# Mutating a minibinder against a bacterial ferredoxin

A lysine near the start of the target chain puts a positive charge at one edge of the binding site, where glutamates of the binder reach toward it. The target is ferredoxin from Teredinibacter turnerae, and the rest of the site includes leucines on a strand and a helix, along with a loop bearing aspartates.

Target sequence: MAKAQLTFKDIDLTLTVPVGVRVIEISDKLGSGIIYGCREGDCGTCLMKVDEGWSNLSTISVVEDKILRENSAGKHHRLACQAQVLGDVTVSPA

The starting design is a helical minibinder of 91 residues: SSNVSLEELIELFNKALNEFGYETEDEFYNNAAAAAYAIALKIMGDREKAKKALKEMKKYIKELKKGEKKSIEEIIKEMAEALLEILRRLA

Predicted complex (target, then binder):
């Protein structure tokens, strides 16, 4: 089974997670409040910064891209509800 | 604050570790630290206190890894004991 390391930089916590898992799924398992924001992919409040491993996240879909632009997201921002972990990655709240 | 028991903490650690899964010692301890954070947050309802609990728990895990080899069950009990002490102090 393929696995990757997901790091939440703001709390200095690293987990080994299954490849393909969405970041929000792990945040939910750790309890609401690790990454603030809406858990639905349509409001943009699950915005997170990708500190390391940008290329290790799933490709940005048309839907996610639209929401990122509507929320004036920075260059290395993703939606935790959309981004799937494919390799080692470090994230923090936006 | 709630009065959490050692038995409840052991159960919570076991549940979290089974849910995350692990194959290596490093994976086990990373997931145990994550479990400690999640448990602390659930019990205290305070993100900053949960972060402090995680920091202390990571120090404990580092020392635990230096000790004699123990069964998984014994390690979980010891981590639960440590977390219980941390939660009582931070409450």
């Amino acid at each position: 089974m393929a696995k990757a390391q997901l790091t939440f930089k703001d709390i200095d916590l690293t987990l080994t997670v299954p490849v393909g898992v969405r970041v929000i799924e792990i945040s939910d398992k750790l309890g609401s409040g690790i990454i603030y924001g809406c858990r639905e992919g349509d409001c943009g409040t699950c915005l997170m910064k990708v500190d390391e491993g940008w290329s290790n996240l799933s490709t940005i879909s048309v839907v996610e891209d639209k929401i990122l632009r509507e929320n004036s997201a920075g260059k290395h921002h993703r939606l935790a509800c959309q981004a799937q972990v494919l390799g080692d990655v470090t994230v923090s709240p936006a | 604050s709630s009065n959490v028991s050692l038995e409840e903490l052991i159960e919570l650690f076991n549940k979290a570790l089974n849910e995350f899964g692990y194959e290596t010692e490093d994976e086990f301890y990373n997931n145990a630290a994550a479990a400690a954070y999640a448990i602390a947050l659930k019990i205290m309802g305070d993100r900053e206190k949960a972060k402090k609990a995680l920091k202390e728990m990571k120090k404990y895990i580092k020392e635990l890894k230096k000790g004699e080899k123990k069964s998984i069950e014994e390690i979980i009990k010891e981590m639960a004991e440590a977390l219980l002490e941390i939660l009582r102090r931070l409450a």

All structures and binding outcomes here are computed predictions, not measurements.

At the outset, binder Glu23 and Glu27 form salt bridges with that lysine, target Lys3, while binder Arg47 and Lys58 pair with target Asp10 and Asp12, respectively. Binder Ala34, Tyr37, Ala38 and Leu54 cover a hydrophobic patch that includes target Ile11, Leu13, Leu15 and Leu30. Each variant adds mutations to the running best, which begins as this design.

## Variant 1: E23D + N30M

With E23D + N30M, the modelled complex seems more tightly bound, and this becomes the running best. In a binder loop, Asp23 keeps the salt bridge to target Lys3. On helix 2, Asn30 only grazes the target strand, whereas Met30 rests against target Thr14. A flexible nonpolar side chain may cover the strand better, though either mutation could be responsible.

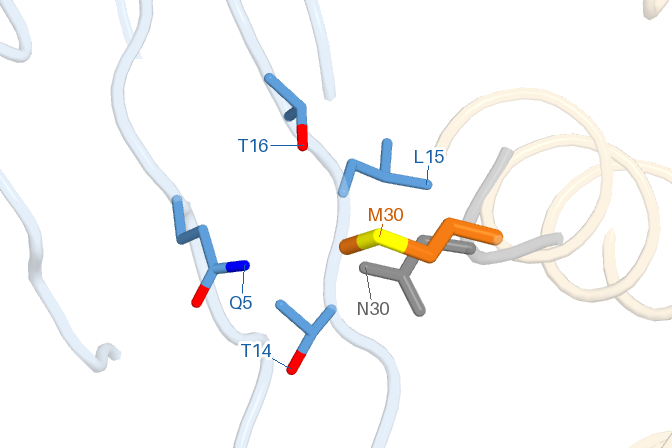
N30M beside target Gln5, Thr14, Leu15 and Thr16, with the old side chain gray, the new one orange and target residues blue. Each close-up shows one of several predicted models, with close polar atoms joined by dashes; the text goes by what most predictions agree on, which may be fewer bonds.

## Variant 2: E27V + A34I + Y37K

Per the model, binding after E27V + A34I + Y37K moves sharply downward, so the running best stays. The original residues pair with target Lys3 and touch target Thr16, Leu13, Leu15 and Ile11. The variant cannot be placed reliably, leaving its contacts unknown. Lost charge pairing, crowding and a lysine facing a hydrophobic patch are all possible causes.

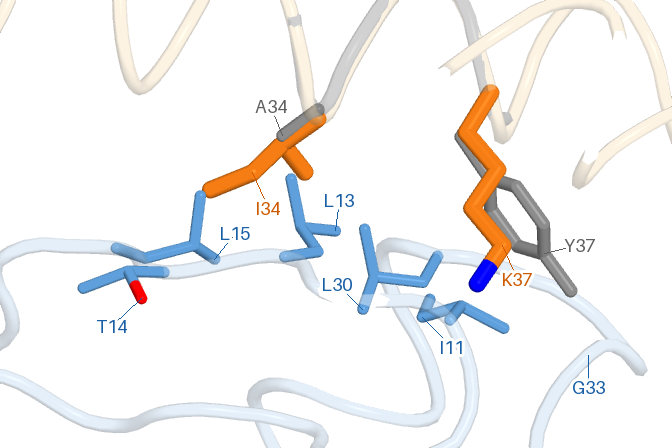
A34I and Y37K laid onto the earlier design's pose, near target Ile11, Leu13, Leu15 and Leu30.

## Variant 3: E27F + R47W + L54I

Computed scoring of E27F + R47W + L54I places it far below the running best. Binder Phe27 still touches target Thr16, but neither it nor Asp23 pairs with target Lys3. Trp47 gives up target Asp10 and Gly33, and Ile54 keeps target Leu13 while losing Ile11. Aromatic bulk appears a poor substitute for complementary charge.

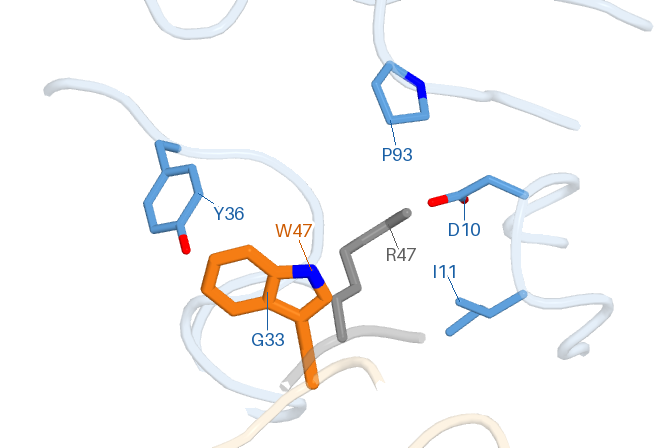
R47W near target Asp10, Ile11 and Gly33.

## Variant 4: F20I + K51L

With F20I + K51L, the predicted complex seems more loosely bound, and neither mutation is kept. On helix 1, position 20 shifts from target Lys29 to Leu30, while Leu51 on helix 3 meets target Ile11 as the lysine does. Binder Leu41 and Arg47 lose their hold on target Gly31 and Gly33, suggesting a cost away from the mutated positions.

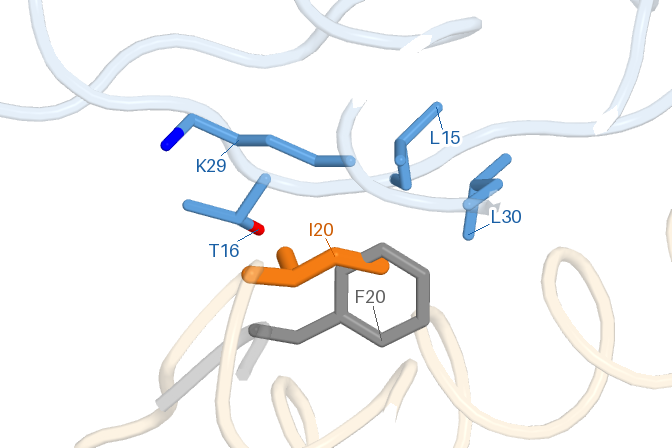
F20I near target Leu15, Lys29 and Leu30.

## Variant 5: A16F + K42R

Predicted binding after A16F + K42R moves upward, giving a new running best. Phe16 on helix 1 only brushes target Lys29, and position 42 on helix 2 has no stable partner before or after. Elsewhere, binder Asn31 gains hydrogen bonds to target Thr16 and Tyr37 reaches target Leu13, while Arg47 and Leu54 lose target Gly33 and Ile11. The binder may settle differently, but the mutated residues' own contacts do not explain the gain.

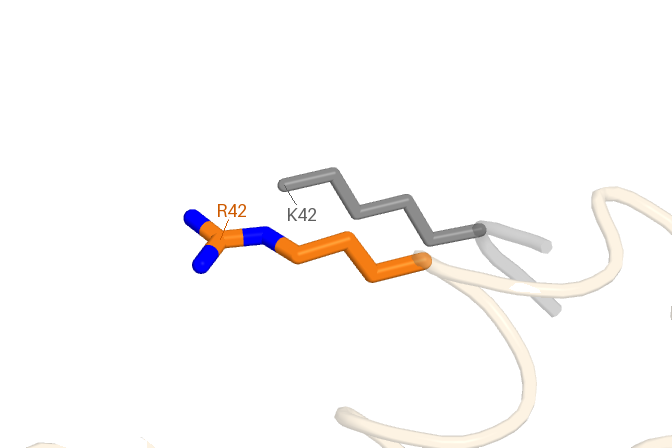
K42R, with no target residue close enough to draw.

## Variant 6: M30R + Y37L + R47E

The model ranks M30R + Y37L + R47E far below the running best. Binder Met30 by now spans target Gln5, Thr14 and Leu15, of which Arg30 retains only Thr14. Leu37 leaves target Ile11 and Leu13 for Ile34. Glu47 loses the salt bridge to target Asp10 and may repel it, compounding the reduced coverage of the strand.

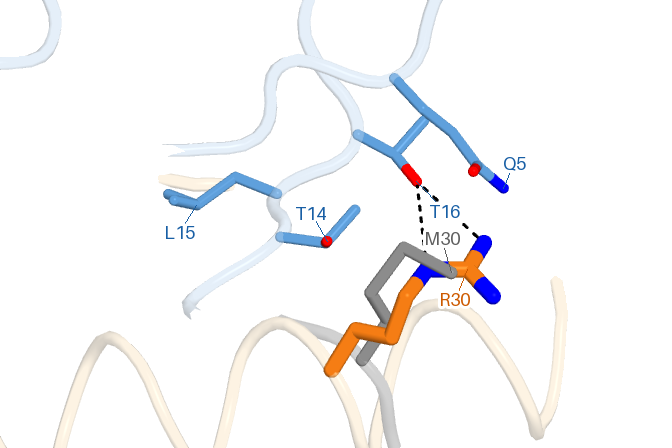
M30R near target Gln5, Thr14 and Leu15.

## Variant 7: F20L + N31D

With F20L + N31D, the modelled complex seems about as tightly bound, and the running best is unchanged. Binder Leu20 keeps target Lys29 but loses Leu15 and Leu30, and Asp31 drops the hydrogen bonds to target Thr16. New contacts may compensate: the backbone of binder Glu19 bonds to target Lys29, and Tyr37 meets target Ile34.

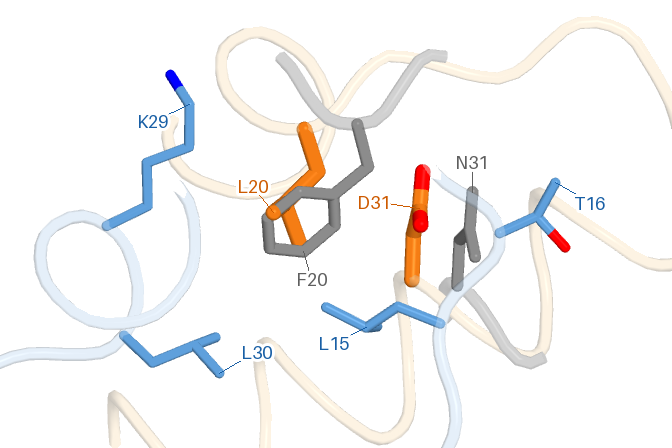
F20L and N31D near target Leu15, Thr16, Lys29 and Leu30.

## Variant 8: E19V + F20M + K58R

Per the model, binding after E19V + F20M + K58R falls steeply relative to the running best. Binder Val19 leans more fully on target Lys29, while Met20 trades target Leu15, Lys29 and Leu30 for Val17 and Ile26. Arg58 on helix 3 keeps the backbone hydrogen bond to target Asp12 but loses the salt bridge. Preserving a charge does not guarantee preserving its pairing.

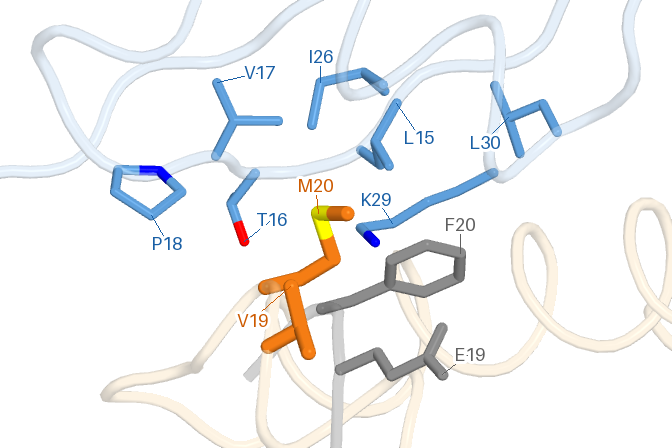
F20M and E19V near target Val17, Ile26, Lys29 and Leu30.

## Variant 9: E27D + A38R

Computed scoring puts E27D + A38R below the running best. Binder Asp27 hydrogen-bonds to target Thr16 but no longer pairs with Lys3, perhaps because it is a carbon shorter than glutamate. Arg38 stays against target Leu30 and bonds to the backbone of Lys29, yet binder Arg47 loses its salt bridge to target Asp10.

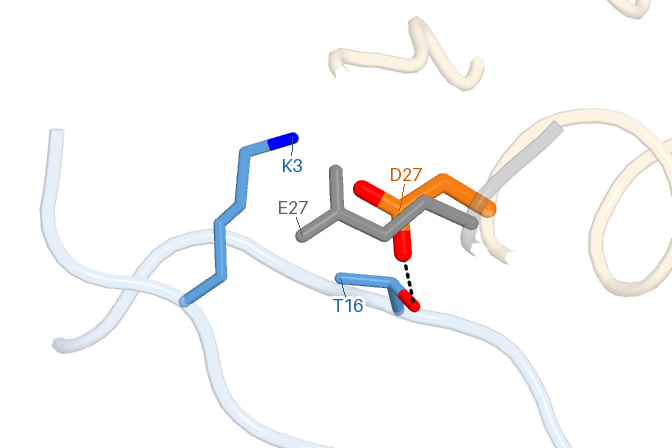
E27D near target Lys3 and Thr16.

## Variant 10: D23E + D26E + M30K

With D23E + D26E + M30K, the predicted complex seems looser than the running best. Binder Glu23 fails to pair with target Lys3 here, although it does in the starting design, and position 26 remains out of steady contact. Lys30 exchanges methionine's broad contact for a hydrogen bond to target Gln5. As with Arg30, a charged tip may suit this surface poorly.

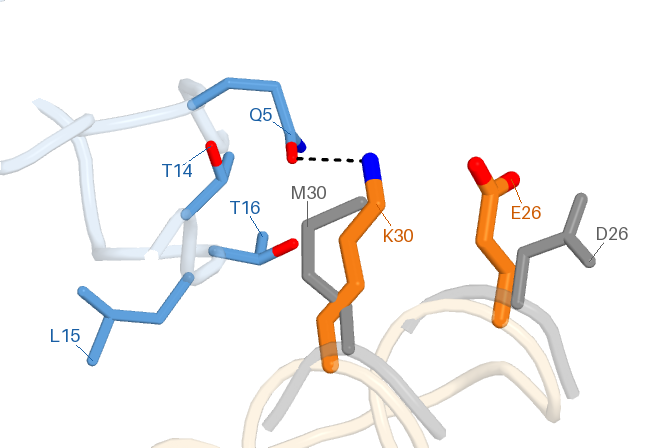
M30K and D26E with target Gln5, Thr14, Leu15 and Thr16.

## Variant 11: A33Q + L41N + E73A

Modelled binding after A33Q + L41N + E73A moves upward, and all three mutations join the running best. Where binder Leu41 simply lies against target Gly31, Asn41 hydrogen-bonds to the backbone of target Leu30 and Gly31. An amide suits the exposed backbone at a helix end, making this a plausible, though not isolated, source of the gain. Position 33 still skims target Leu13, and position 73 on helix 4 has no steady contact.

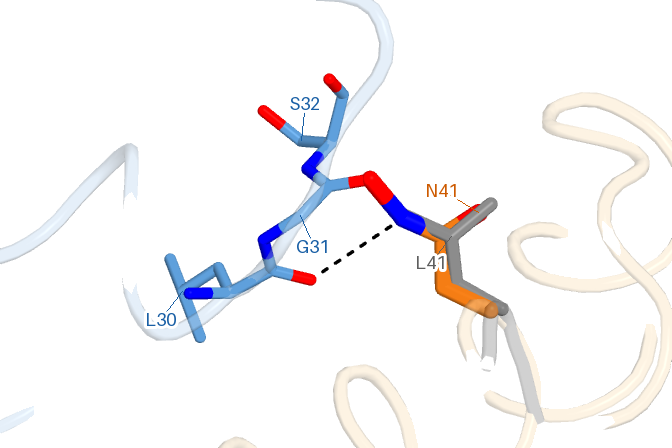
L41N near target Leu30, Gly31 and Ser32.

## Variant 12: E27K + R47Y + L54V

The prediction places E27K + R47Y + L54V far below the running best. Binder Lys27 cannot pair with target Lys3, and Tyr47 replaces the salt bridge to target Asp10 with a hydrogen bond. Val54 keeps target Leu13, though binder Ala34 loses it. The tyrosine's added contact with target Ile11 apparently cannot offset these losses.

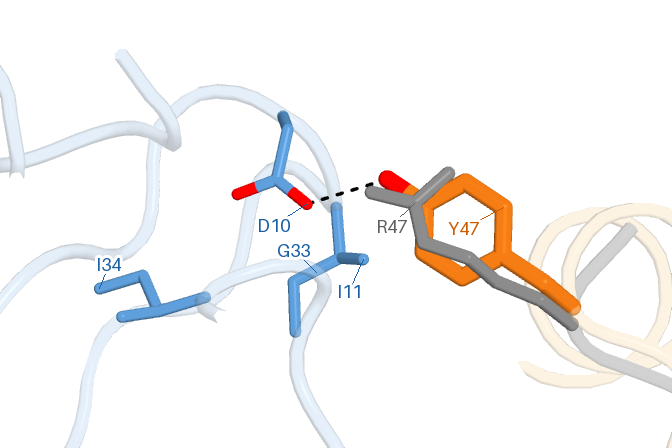
R47Y near target Asp10, Ile11 and Gly33.

## Variant 13: E19L + E27K

With E19L + E27K, the modelled complex seems much more loosely bound than the running best. Binder Leu19 makes fuller contact with target Lys29, and Lys27 still touches target Thr16. However, target Lys3 loses its salt bridges to binder positions 23 and 27, so the charge reversal probably unsettles that whole edge.

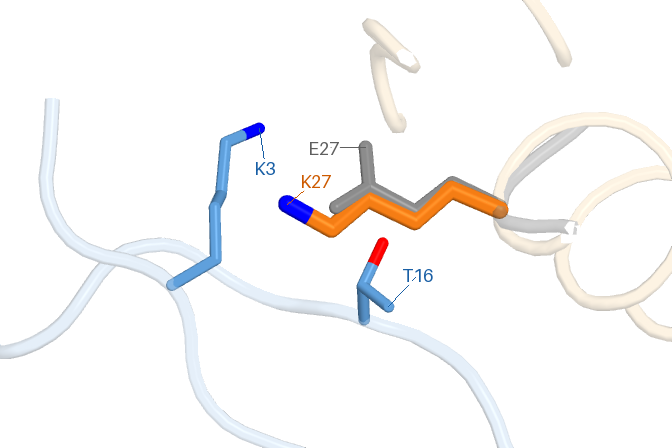
E27K near target Lys3 and Thr16.

## Variant 14: F16E + Y22F

Per the model, binding after F16E + Y22F moves downward from the running best. Before and after, binder position 16 only grazes target Lys29, as loop position 22 does target Lys3. Binder Lys51 even gains a hydrogen bond to the backbone of target Asp10. The contacts do not explain the decline.

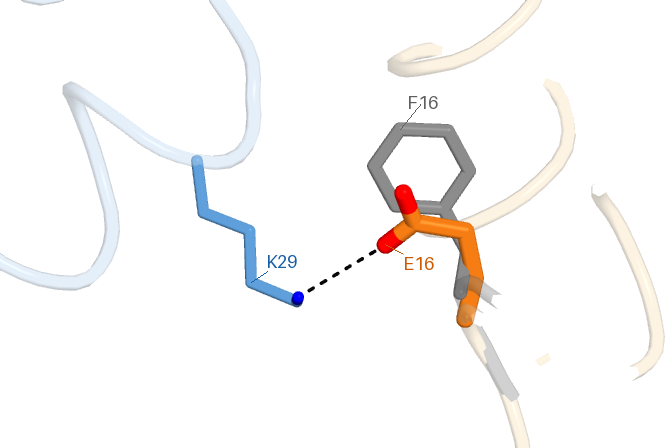
F16E near target Lys29.

## Variant 15: E27K + R47Q

Computed scoring of E27K + R47Q places it below the running best. Target Lys3 again loses its acidic partners, while neutral Gln47 gives up target Asp10 and scarcely reaches target Ser32 and Gly33. With charge pairs broken in both places, the cost cannot be assigned to either mutation alone.

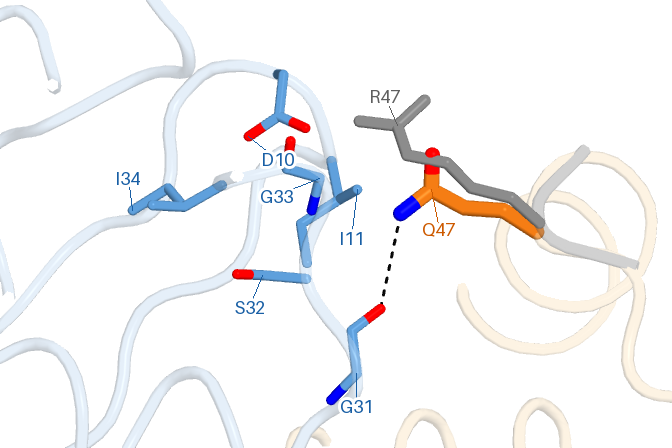
R47Q near target Asp10, Ser32 and Gly33.

## Variant 16: Y37A + A38I + R47N

With Y37A + A38I + R47N, the predicted complex seems more loosely bound than the running best. Binder Ala37 lacks the ring that covers target Ile11, Leu13 and Leu30, and Asn47 loses target Asp10. Ile38 adds contact with target Lys29 and new backbone hydrogen bonds appear, but binder Lys51 and Leu54 release target Ile11 and Leu13. Uncovering the hydrophobic patch likely contributes.

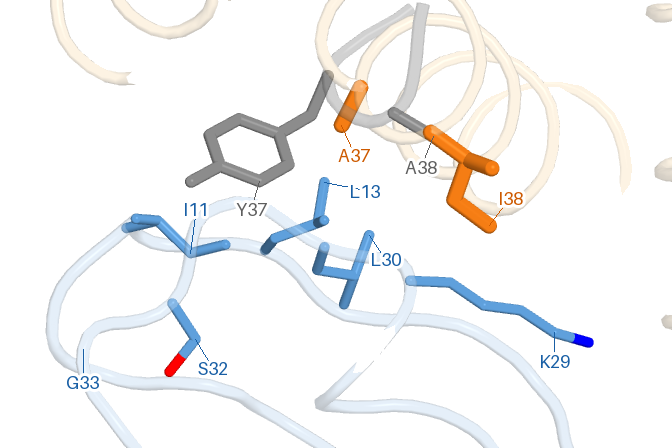
Y37A and A38I near target Ile11, Leu13, Lys29 and Leu30.

## Variant 17: E27R + N41D

Predicted binding after E27R + N41D drops relative to the running best. The binder adopts a different pose, with Arg27 pairing with target Glu25 instead of Lys3. Asp41 loses the backbone bonds to target Leu30 and Gly31. Unlike asparagine, a charged aspartate cannot donate a side-chain hydrogen bond, although the changed pose could also explain that loss.

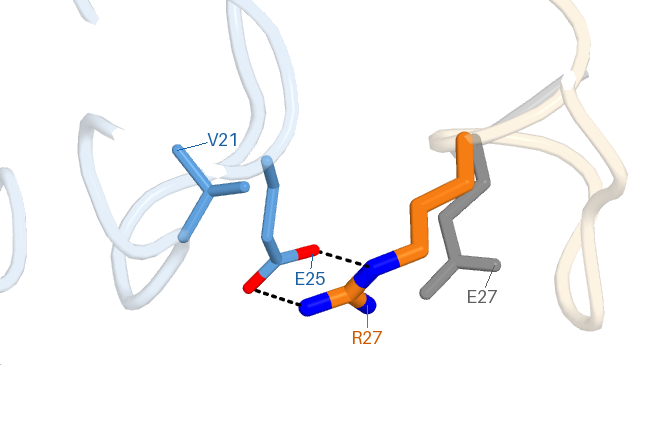
E27R near target Val21 and Glu25, with the old binder laid onto the new pose.

## Variant 18: E19L + R47M

The model ranks E19L + R47M below the running best. Binder Leu19 again rests on target Lys29. Met47 lies along target Ser32 and Gly33 but forms no salt bridge with Asp10, suggesting that a long side chain alone cannot replace arginine.

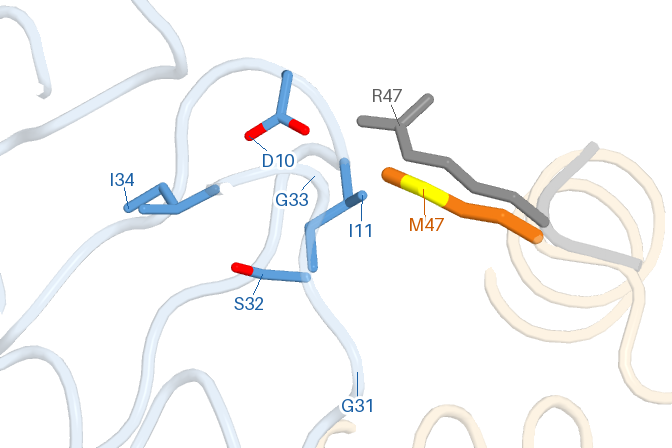
R47M near target Asp10, Ser32 and Gly33.

## Variant 19: E11N + K15R

With E11N + K15R, the modelled complex seems about as tightly bound, and the running best stays. Neither of these binder helix 1 positions holds a stable target contact before or after, which fits the neutral result.

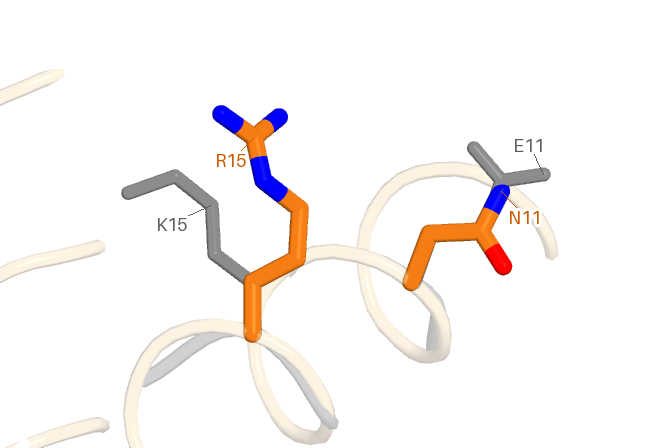
E11N and K15R, with no target residue close enough to draw.

## The final design and what the target wants

The overall best is variant 11, which carries A16F + E23D + N30M + A33Q + L41N + K42R + E73A and is predicted to bind far better than the starting design.

Final sequence: SSNVSLEELIELFNKFLNEFGYDTEDEFYMNAQAAAYAIANRIMGDREKAKKALKEMKKYIKELKKGEKKSIAEIIKEMAEALLEILRRLA

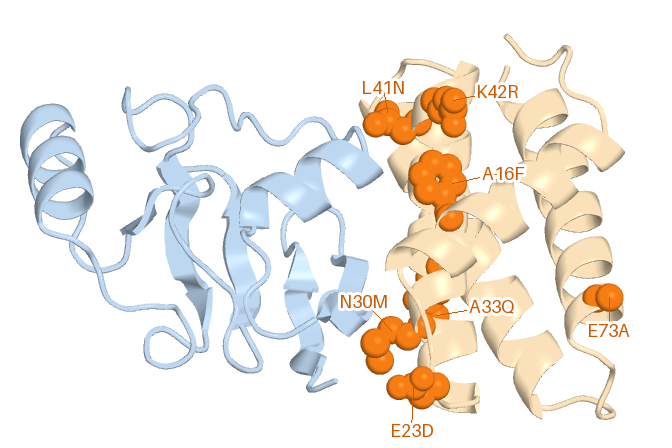
The whole final complex, with the target pale blue, the binder pale orange and side chains that differ from the start as orange spheres.

The predictions favor complementary charges around a hydrophobic center. Binder Asp23 and Glu27 pair with target Lys3, Arg47 with target Asp10, and Lys58 with target Asp12. Every variant replacing Glu27 or Arg47 fares worse in the model, although each also carries other mutations.

In the center, the favored binder keeps small Ala34 and Ala38 against the target's leucines, with aromatic Tyr37, Leu54 and the stem of Lys51 covering the patch around target Ile11 and Leu13. Nonpolar Met30 lies across the target strands, and Asn41 offers an amide to the backbone of target Leu30 and Gly31. Binder Phe20 and Asn31 also contact the target, but can change together to leucine and aspartate with little predicted effect.

The predictions argue against reversing or removing the charges at binder positions 27 and 47, shortening Glu27, placing a positive charge at position 30, or stripping the ring from position 37. Variants that gain nonpolar contact or a hydrogen bond while giving up a salt bridge are consistently predicted to bind less well.